# Fitting a nanobody to the helical face of a rhodanese domain

A surface that mixes charged, polar and nonpolar side chains makes competing demands on a binder. Covering nonpolar groups is favorable, but any polar group buried along with them loses its water and needs a new partner. A largely helical site on a rhodanese domain-containing protein from the PVC group of bacteria posed this problem for a nanobody (VHH). All structures and outcomes here were computed with a structural model and, though plausible, have not been measured.

Target sequence: MIDPSWEVDVPSVMEMKSVRMIDIRTADEVAFAPLAGEHEHIPMDRLLNEPEAIHPDEVTILVCAAGIRSGMATEWFRKQGVDSVYSLIGGQPVWNQIYTMN

Starting nanobody: QVQLVESGGGLVQAGGSLRLSCAASGSISSFNSMGWYRQAPGKQREVVATSFRSGSTKYADSVKGRFTISRDNDKNTVDLQMNNLKPEDTADYYCRAYLLVSEYDLREYWGQGTQVTVSS

Predicted starting complex, target first:
């Protein structure tokens, strides 16, 4: 069960001045339904093996299809002492819907 | 089916050194991470050091420069070399490992713990 303070919704992320977005879905998922806006793509299994990808001096938002995988990854980083990471509630579909309306 | 077993704890005077070792059982794929946590009496558990599959490491600020984590993927072991020990390092030390089995199955394994006591 992820701590709610480690989750963030789409409107809150859009109000942040400086934020880093990482799409952790598989390559096939990204090809089928690309994440809108500026982001990096690092599949979950790579990300969990390369913790240096998360920088302590910037806010990083993890995005997956529904928030389940990103929640797991966020909790994993938090338990390793990495505090600058959050999970996006609703995942890529909710992000894309709101992003493209603005 | 996967067991983590710690060893190397004990009593040591301040300024001394200890080396903890953790061995994982079984013919299992390399863990995504292996690491050490500690818990002192009456305090919450804290991360001490983590070794990731990539070779990257991360340390708690309180142990940087004094502790070194090392990992042997062939033996499925992780060691923690603890130098310049202080009384505040006194705690139960636990080995922990994570394995991503599938996109939705990230498994967590714990050892039984080994006690480290640093006398002044």
């Amino acid at each position: 069960m992820i701590d709610p303070s480690w989750e963030v919704d789409v409107p809150s992320v859009m109000e942040m001045k400086s934020v880093r977005m990482i799409d952790i879905r598989t390559a096939d998922e990204v090809a089928f339904a690309p994440l809108a806006g500026e982001h990096e793509h690092i599949p979950m299994d790579r990300l969990l093996n390369e913790p240096e990808a998360i920088h302590p001096d910037e806010v990083t938002i993890l995005v997956c299809a529904a928030g389940i995988r990103s929640g797991m990854a966020t909790e994993w980083f938090r338990k390793q002492g990495v505090d600058s990471v959050y999970s996006l509630i609703g995942g890529q579909p909710v992000w894309n819907q709101i992003y493209t309306m603005n | 089916q996967v067991q983590l077993v710690e060893s190397g704890g004990g009593l040591v005077q301040a300024g001394g050194s200890l080396r903890l070792s953790c061995a994982a059982s079984g013919s299992i794929s390399s863990f995504n991470s292996m690491g050490w946590y500690r818990q002192a009496p009456g305090k919450q558990r804290e991360v001490v050091a983590t070794s990731f599959r990539s070779g990257s490491t991360k340390y708690a600020d309180s142990v940087k420069g004094r502790f070194t984590i090392s990992r042997d993927n062939d033996k499925n072991t992780v060691d923690l070399q603890m130098n310049n020990l202080k009384p505040e390092d006194t705690a139960d030390y636990y080995c922990r490992a994570y394995l991503l089995v599938s996109e939705y199955d990230l498994r967590e394994y714990w050892g039984q713990g080994t006690q480290v006591t640093v006398s002044s």

Residues are numbered sequentially along each chain, not by an antibody scheme. Each trial made one replacement in the best design so far and was compared with it.

## Trial 1: Y98W

Y98W enlarged an aromatic residue in CDR3. The tyrosine's partners were unknown, because the starting nanobody could not be placed reliably on the target. Predicted binding was essentially unchanged. Placement remained uncertain with tryptophan, and Y98 stayed.

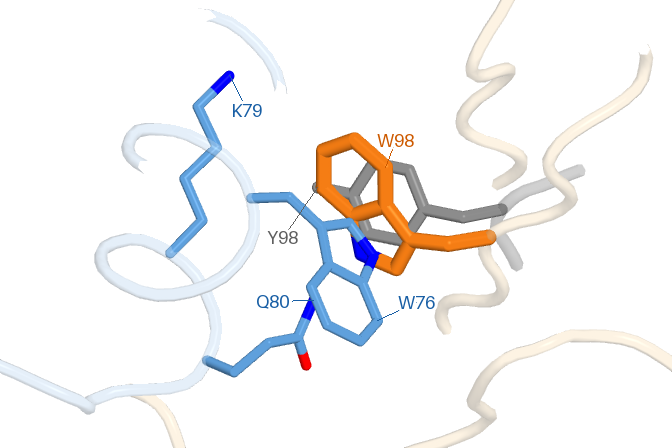
Y98W near target W76, K79 and Q80, with the old side chain in gray, the new one in orange and target residues in blue. The close-ups each come from a single predicted structure, whose polar contacts are dashed; the text follows the consensus of the predictions, so the two can differ.

## Trial 2: S30R

S30R put a long, positive side chain in CDR1, replacing a serine whose contacts were likewise unknown. The variant was a better predicted binder and was carried forward. The nanobody now had a credible position, but R30 made no consistent contact with the target, so direct contacts did not explain the gain.

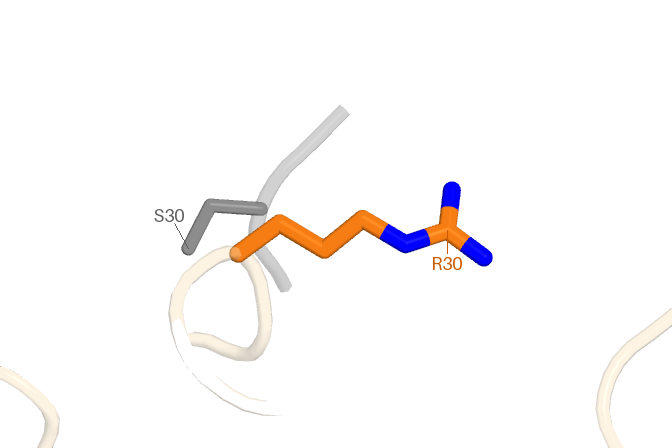
S30R, with no target residue near enough to be drawn.

## Trial 3: Y104L

Y104L exchanged a CDR3 tyrosine that rested against target R69 for leucine. Predicted binding was reduced, and Y104 was retained. The variant could not be placed reliably. A flat ring with a hydroxyl group probably suited arginine better than a branched hydrocarbon did.

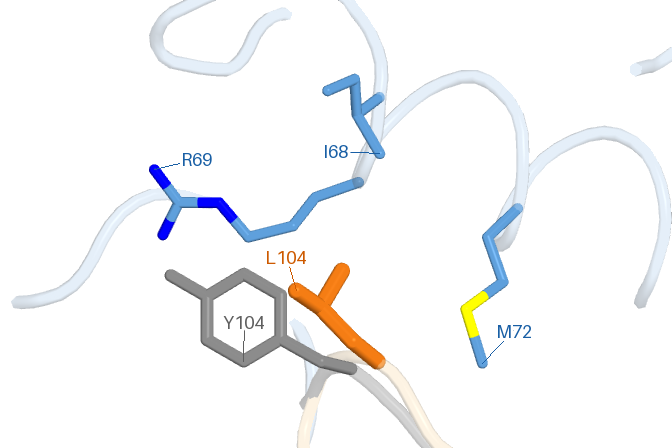
Y104L beside target I68, R69 and M72.

## Trial 4: E108G

E108G removed a CDR3 side chain that grazed target K79. The result was a predicted loss, so E108 stayed. The complex became uncertain, perhaps because an attraction to the lysine was gone or because glycine loosened the loop.

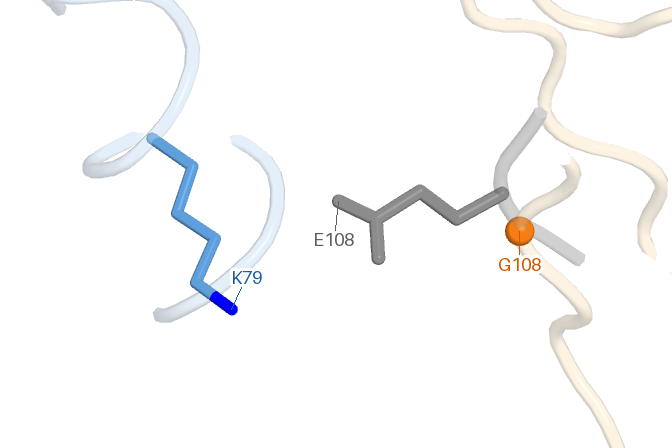
E108G beside target K79.

## Trial 5: D105R

D105R reversed the charge of a CDR3 residue in marginal contact with target M72. This variant was predicted to bind far worse and was discarded. No dependable arrangement emerged. Arginine may have been too bulky, or unwelcome on a target face already bearing R69 and K79.

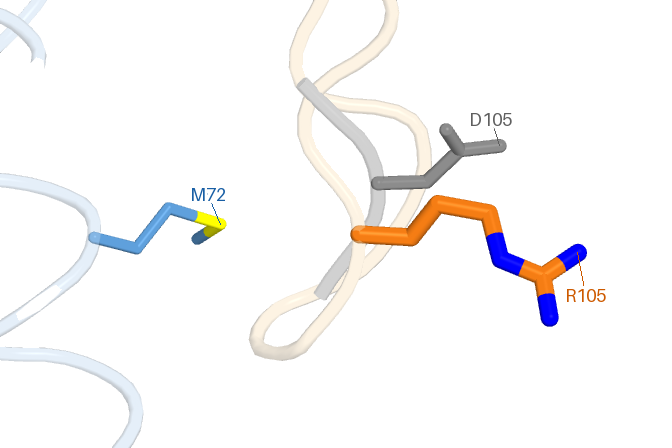
D105R near target M72.

## Trial 6: N32L

N32L replaced a CDR1 asparagine, hydrogen-bonded to target N49, with a nonpolar residue of similar size. A large predicted gain followed, and L32 joined R30 in the best design so far.

The leucine nestled against target L48, N49 and W76, and neighboring binder S33 gained a hydrogen bond to W76. Binder L100 and L106 lost contact with target D45 and L48, respectively. Covering the nonpolar patch around L48 and W76 apparently outweighed these losses and that of the old hydrogen bond.

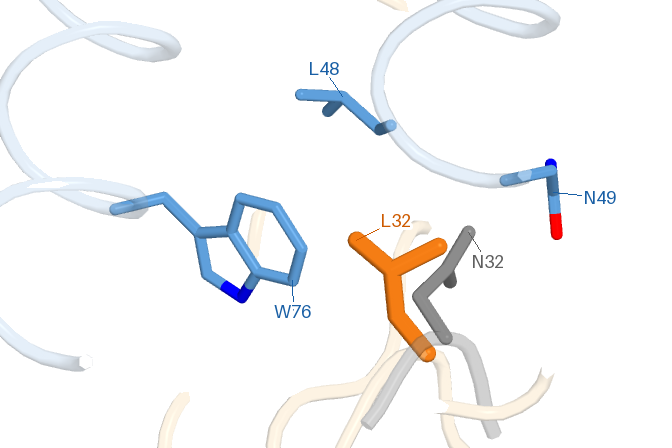
N32L with target L48, N49 and W76.

## Trial 7: S54D

S54D introduced a carboxylate where a CDR2 serine formed a hydrogen bond to target E52. Predicted binding was sharply reduced, and S54 was kept. The variant had no reliable placement. A likely reason was that aspartate would repel the glutamate to which serine could donate a hydrogen bond.

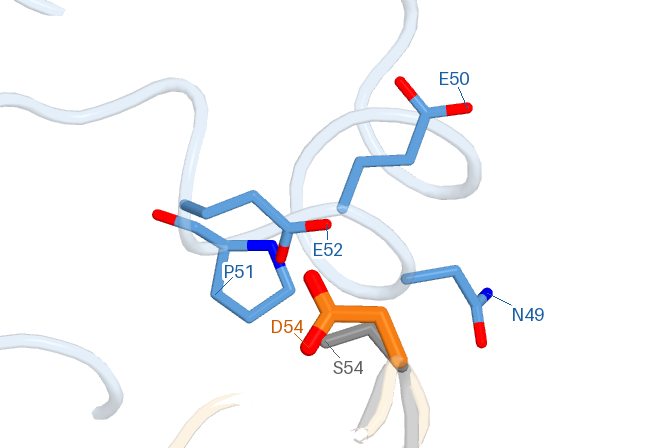
S54D laid onto the earlier design's pose, with target N49, E50, P51 and E52.

## Trial 8: F52N

F52N substituted a small amide for a CDR2 ring lying against target P51, W76 and Q80. The variant was a far poorer predicted binder and was set aside. Its position was unresolved. Asparagine probably could not supply the broad nonpolar surface that proline and tryptophan rings favor.

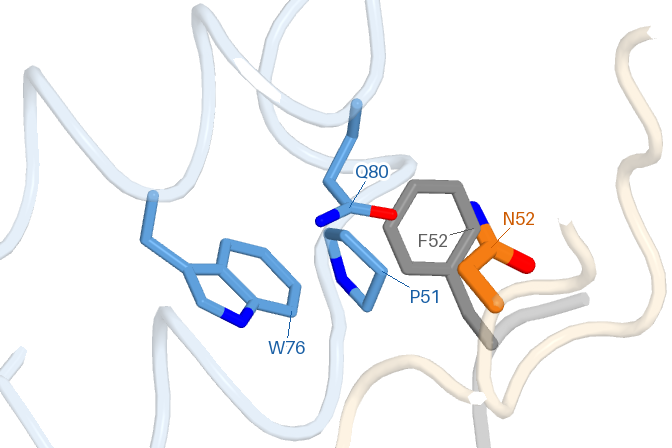
F52N with target P51, W76 and Q80.

## Trial 9: D105E

D105E lengthened the CDR3 aspartate that brushed target M72, preserving its charge. Predicted binding was reduced, so D105 remained. Glutamate made similarly faint contact with M72, which left the loss unexplained. Together with D105R, this suggested that a short side chain mattered here, possibly for the shape of the loop.

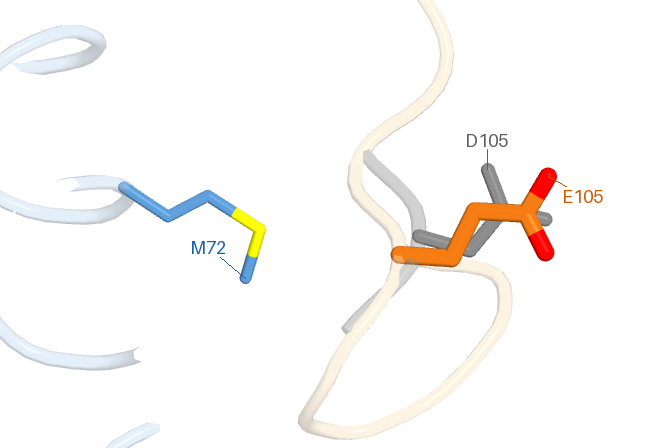
D105E near target M72.

## Trial 10: R53I

R53I exchanged a CDR2 arginine, hydrogen-bonded to target N49, for isoleucine. Predicted binding improved, and the replacement was carried forward. I53 lay against N49 without a hydrogen bond. A compact side chain may have been less costly to immobilize and strip of water than a flexible, charged one.

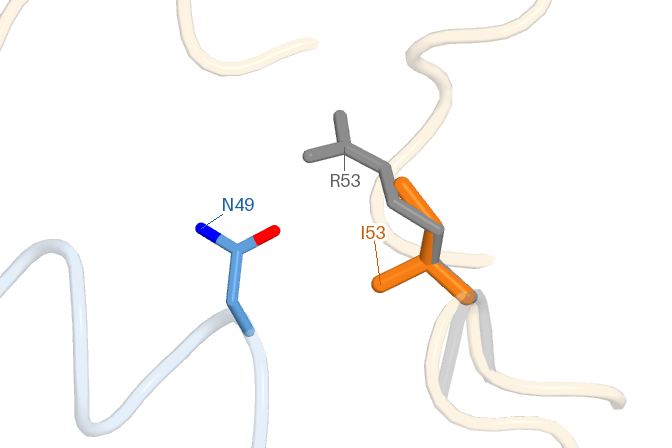
R53I beside target N49.

## Trial 11: S102N

S102N altered a CDR3 serine that had no persistent partner on the target. The variant was predicted to bind about as well, and S102 stayed. Asparagine found no partner either, as expected for a position facing solvent.

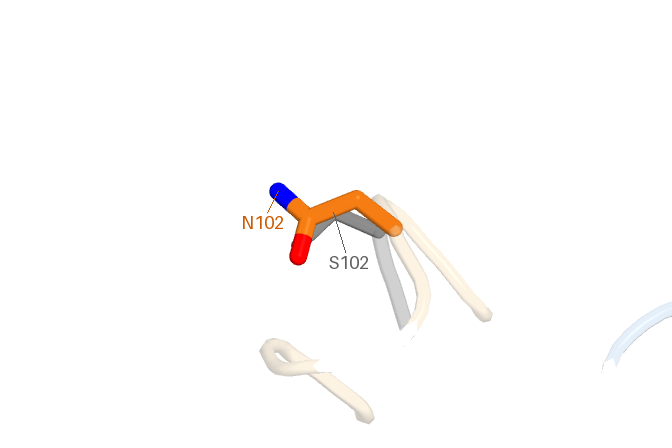
S102N, with no target residue close enough to appear.

## Trial 12: F52G

F52G removed the CDR2 side chain that met target P51, W76 and Q80. The predicted loss was large, and F52 was retained. Once again the nanobody could not be positioned reliably. Since glycine and asparagine fared alike, the missing ring was the simplest explanation for both.

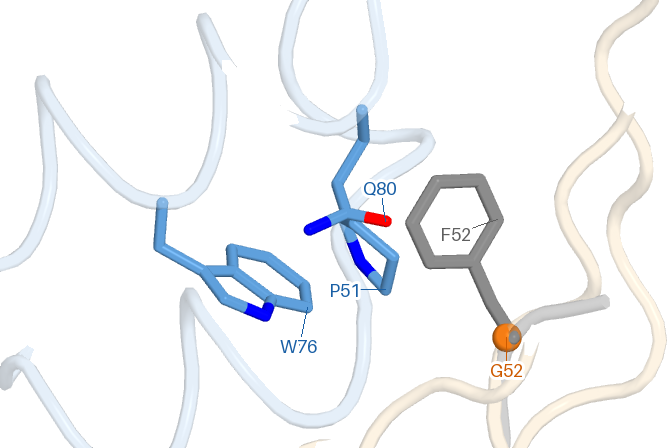
F52G laid onto the earlier design's pose, with target P51, W76 and Q80.

## Trial 13: E103L

E103L put leucine in place of a CDR3 glutamate that lay along target R69 and formed a salt bridge with it. Predicted binding was about the same, so E103 stayed. Leucine instead touched target M44 and D45. These contacts may have offset the lost bridge, or the bridge may have contributed little.

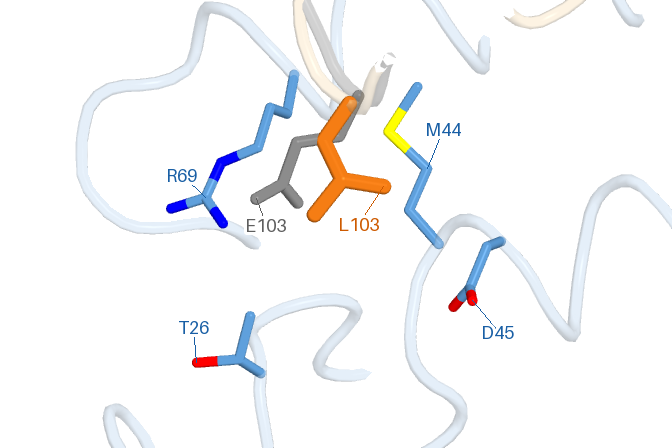
E103L with target T26, M44, D45 and R69.

## Trial 14: R96A

R96A shortened an arginine at the base of CDR3 that formed a hydrogen bond to the backbone of target K79. The variant was predicted to bind far better and became the best design so far.

A96 had no lasting target contact, but the surrounding interface changed. Target Q80 gained hydrogen bonds with binder S33 and Y37, while losing one with binder T50 and its contact with binder Y98. Binder E103 also came near the like-charged target E29. Removing a bulky cation near K79 probably let the surfaces settle into a better fit around Q80.

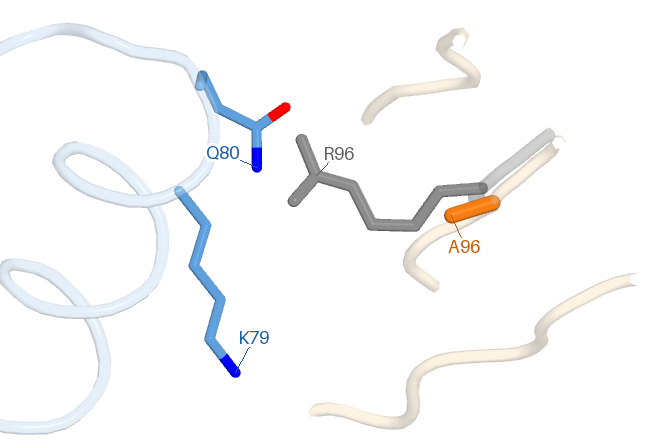
R96A near target K79 and Q80.

## Trial 15: T50D

T50D placed a negative charge at a CDR2 position that now only skimmed target Q80. A large predicted loss resulted, and T50 was kept. No trustworthy arrangement was found. Aspartate may have been partly buried without a compensating charge, which is costly even where the original residue touches little.

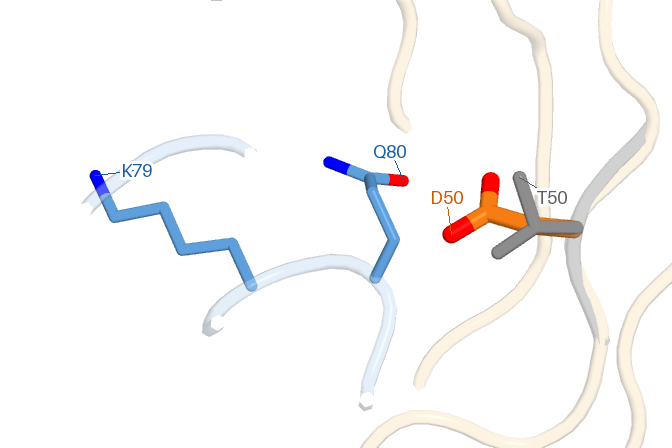
T50D laid onto the earlier design's pose, with target K79 and Q80.

## Trial 16: L32Y

L32Y enlarged the CDR1 leucine seated against target L48, N49 and W76. The variant was a much poorer predicted binder, so L32 remained.

The nanobody shifted. Y32 contacted target P51, W76, F77 and Q80 and formed a hydrogen bond to the backbone of target I54. Binder T50, F52 and I53 also made new contacts, but the hydrogen bonds from binder S33 to target W76 and binder Y37 to target Q80 disappeared. Tyrosine was probably too large for the leucine's niche, and its new contacts came at the expense of the overall fit.

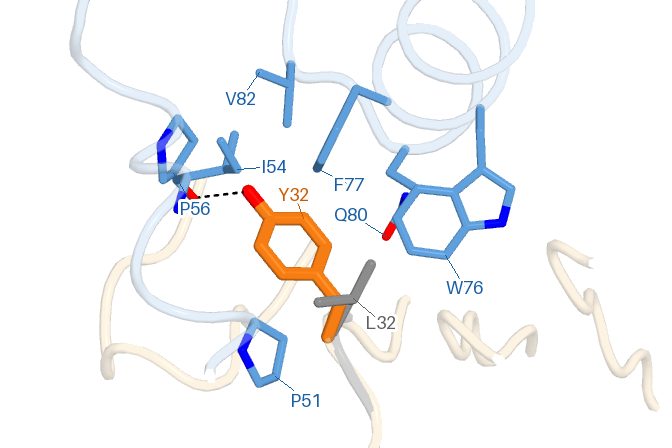
L32Y, with the old binder laid onto the new pose, near target P51, I54, W76, F77 and Q80.

## Trial 17: I53L

I53L moved the branch point of the CDR2 side chain resting on target N49. The variant was predicted to bind worse, and I53 was retained. Leucine scarcely reached N49, and binder S33 lost its close packing with target W76. Shape therefore seemed to matter here beyond nonpolar character alone.

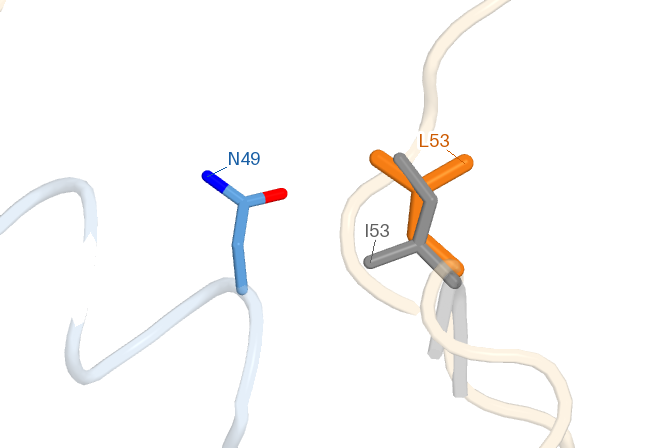
I53L beside target N49.

## Trial 18: E103Q

E103Q neutralized the CDR3 glutamate that formed a salt bridge with target R69 while lying near target E29. Predicted binding was effectively unchanged, and E103 stayed. Glutamine remained against R69 and formed a hydrogen bond to it, while binder Y104 lost contact with target I68. Relief from repulsion by E29 may have balanced what was lost.

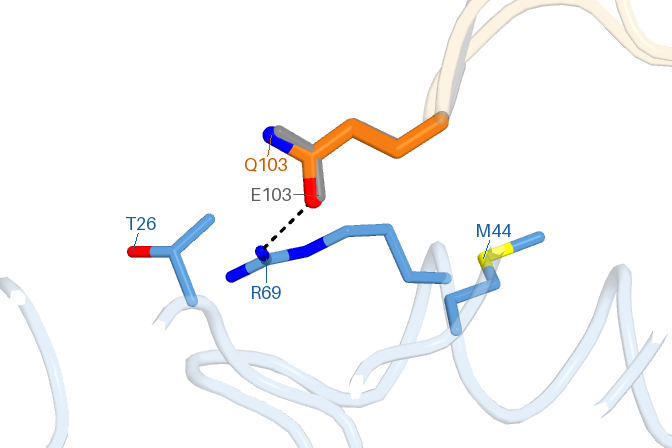
E103Q with target T26, M44 and R69.

## The design with S30R/N32L/R53I/R96A

The best design overall, reached in trial 14, carried S30R/N32L/R53I/R96A. It was a far better predicted binder than the starting nanobody, and its interface was modelled with confidence.

Final nanobody: QVQLVESGGGLVQAGGSLRLSCAASGSISRFLSMGWYRQAPGKQREVVATSFISGSTKYADSVKGRFTISRDNDKNTVDLQMNNLKPEDTADYYCAAYLLVSEYDLREYWGQGTQVTVSS

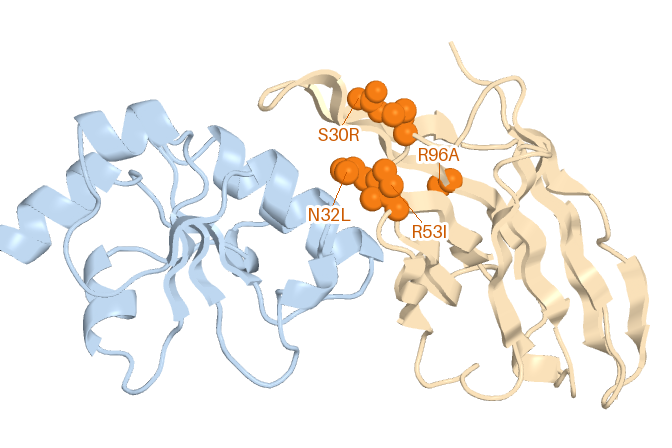
The whole final complex, with the target in pale blue, the binder in pale orange and side chains that differ from the start as orange spheres.

The predictions favored well-fitted nonpolar side chains around target L48, N49, P51 and W76. On the binder, this meant leucine at 32, an aromatic ring at 52 and β-branched isoleucine at 53. Binder Y98 and L106 also covered target W76, and binder L100 met target D45 and L48, although neither leucine was varied.

Around this center, the predictions favored matched polar groups: binder S54 with target E52, binder Y104 with target R69, and binder E108 with target K79. Alanine was preferred to arginine at binder position 96, apparently letting binder S33 and Y37 form hydrogen bonds with target Q80. Binder R30 and D105 were preferred for reasons their contacts did not reveal, while positions 102 and 103 tolerated the replacements tried.

By these predictions, a binder should avoid losing the ring at 52 or 104, putting glycine at 108, adding negative charge at 50 or 54, or carrying oversized side chains at 32, 96 or 105.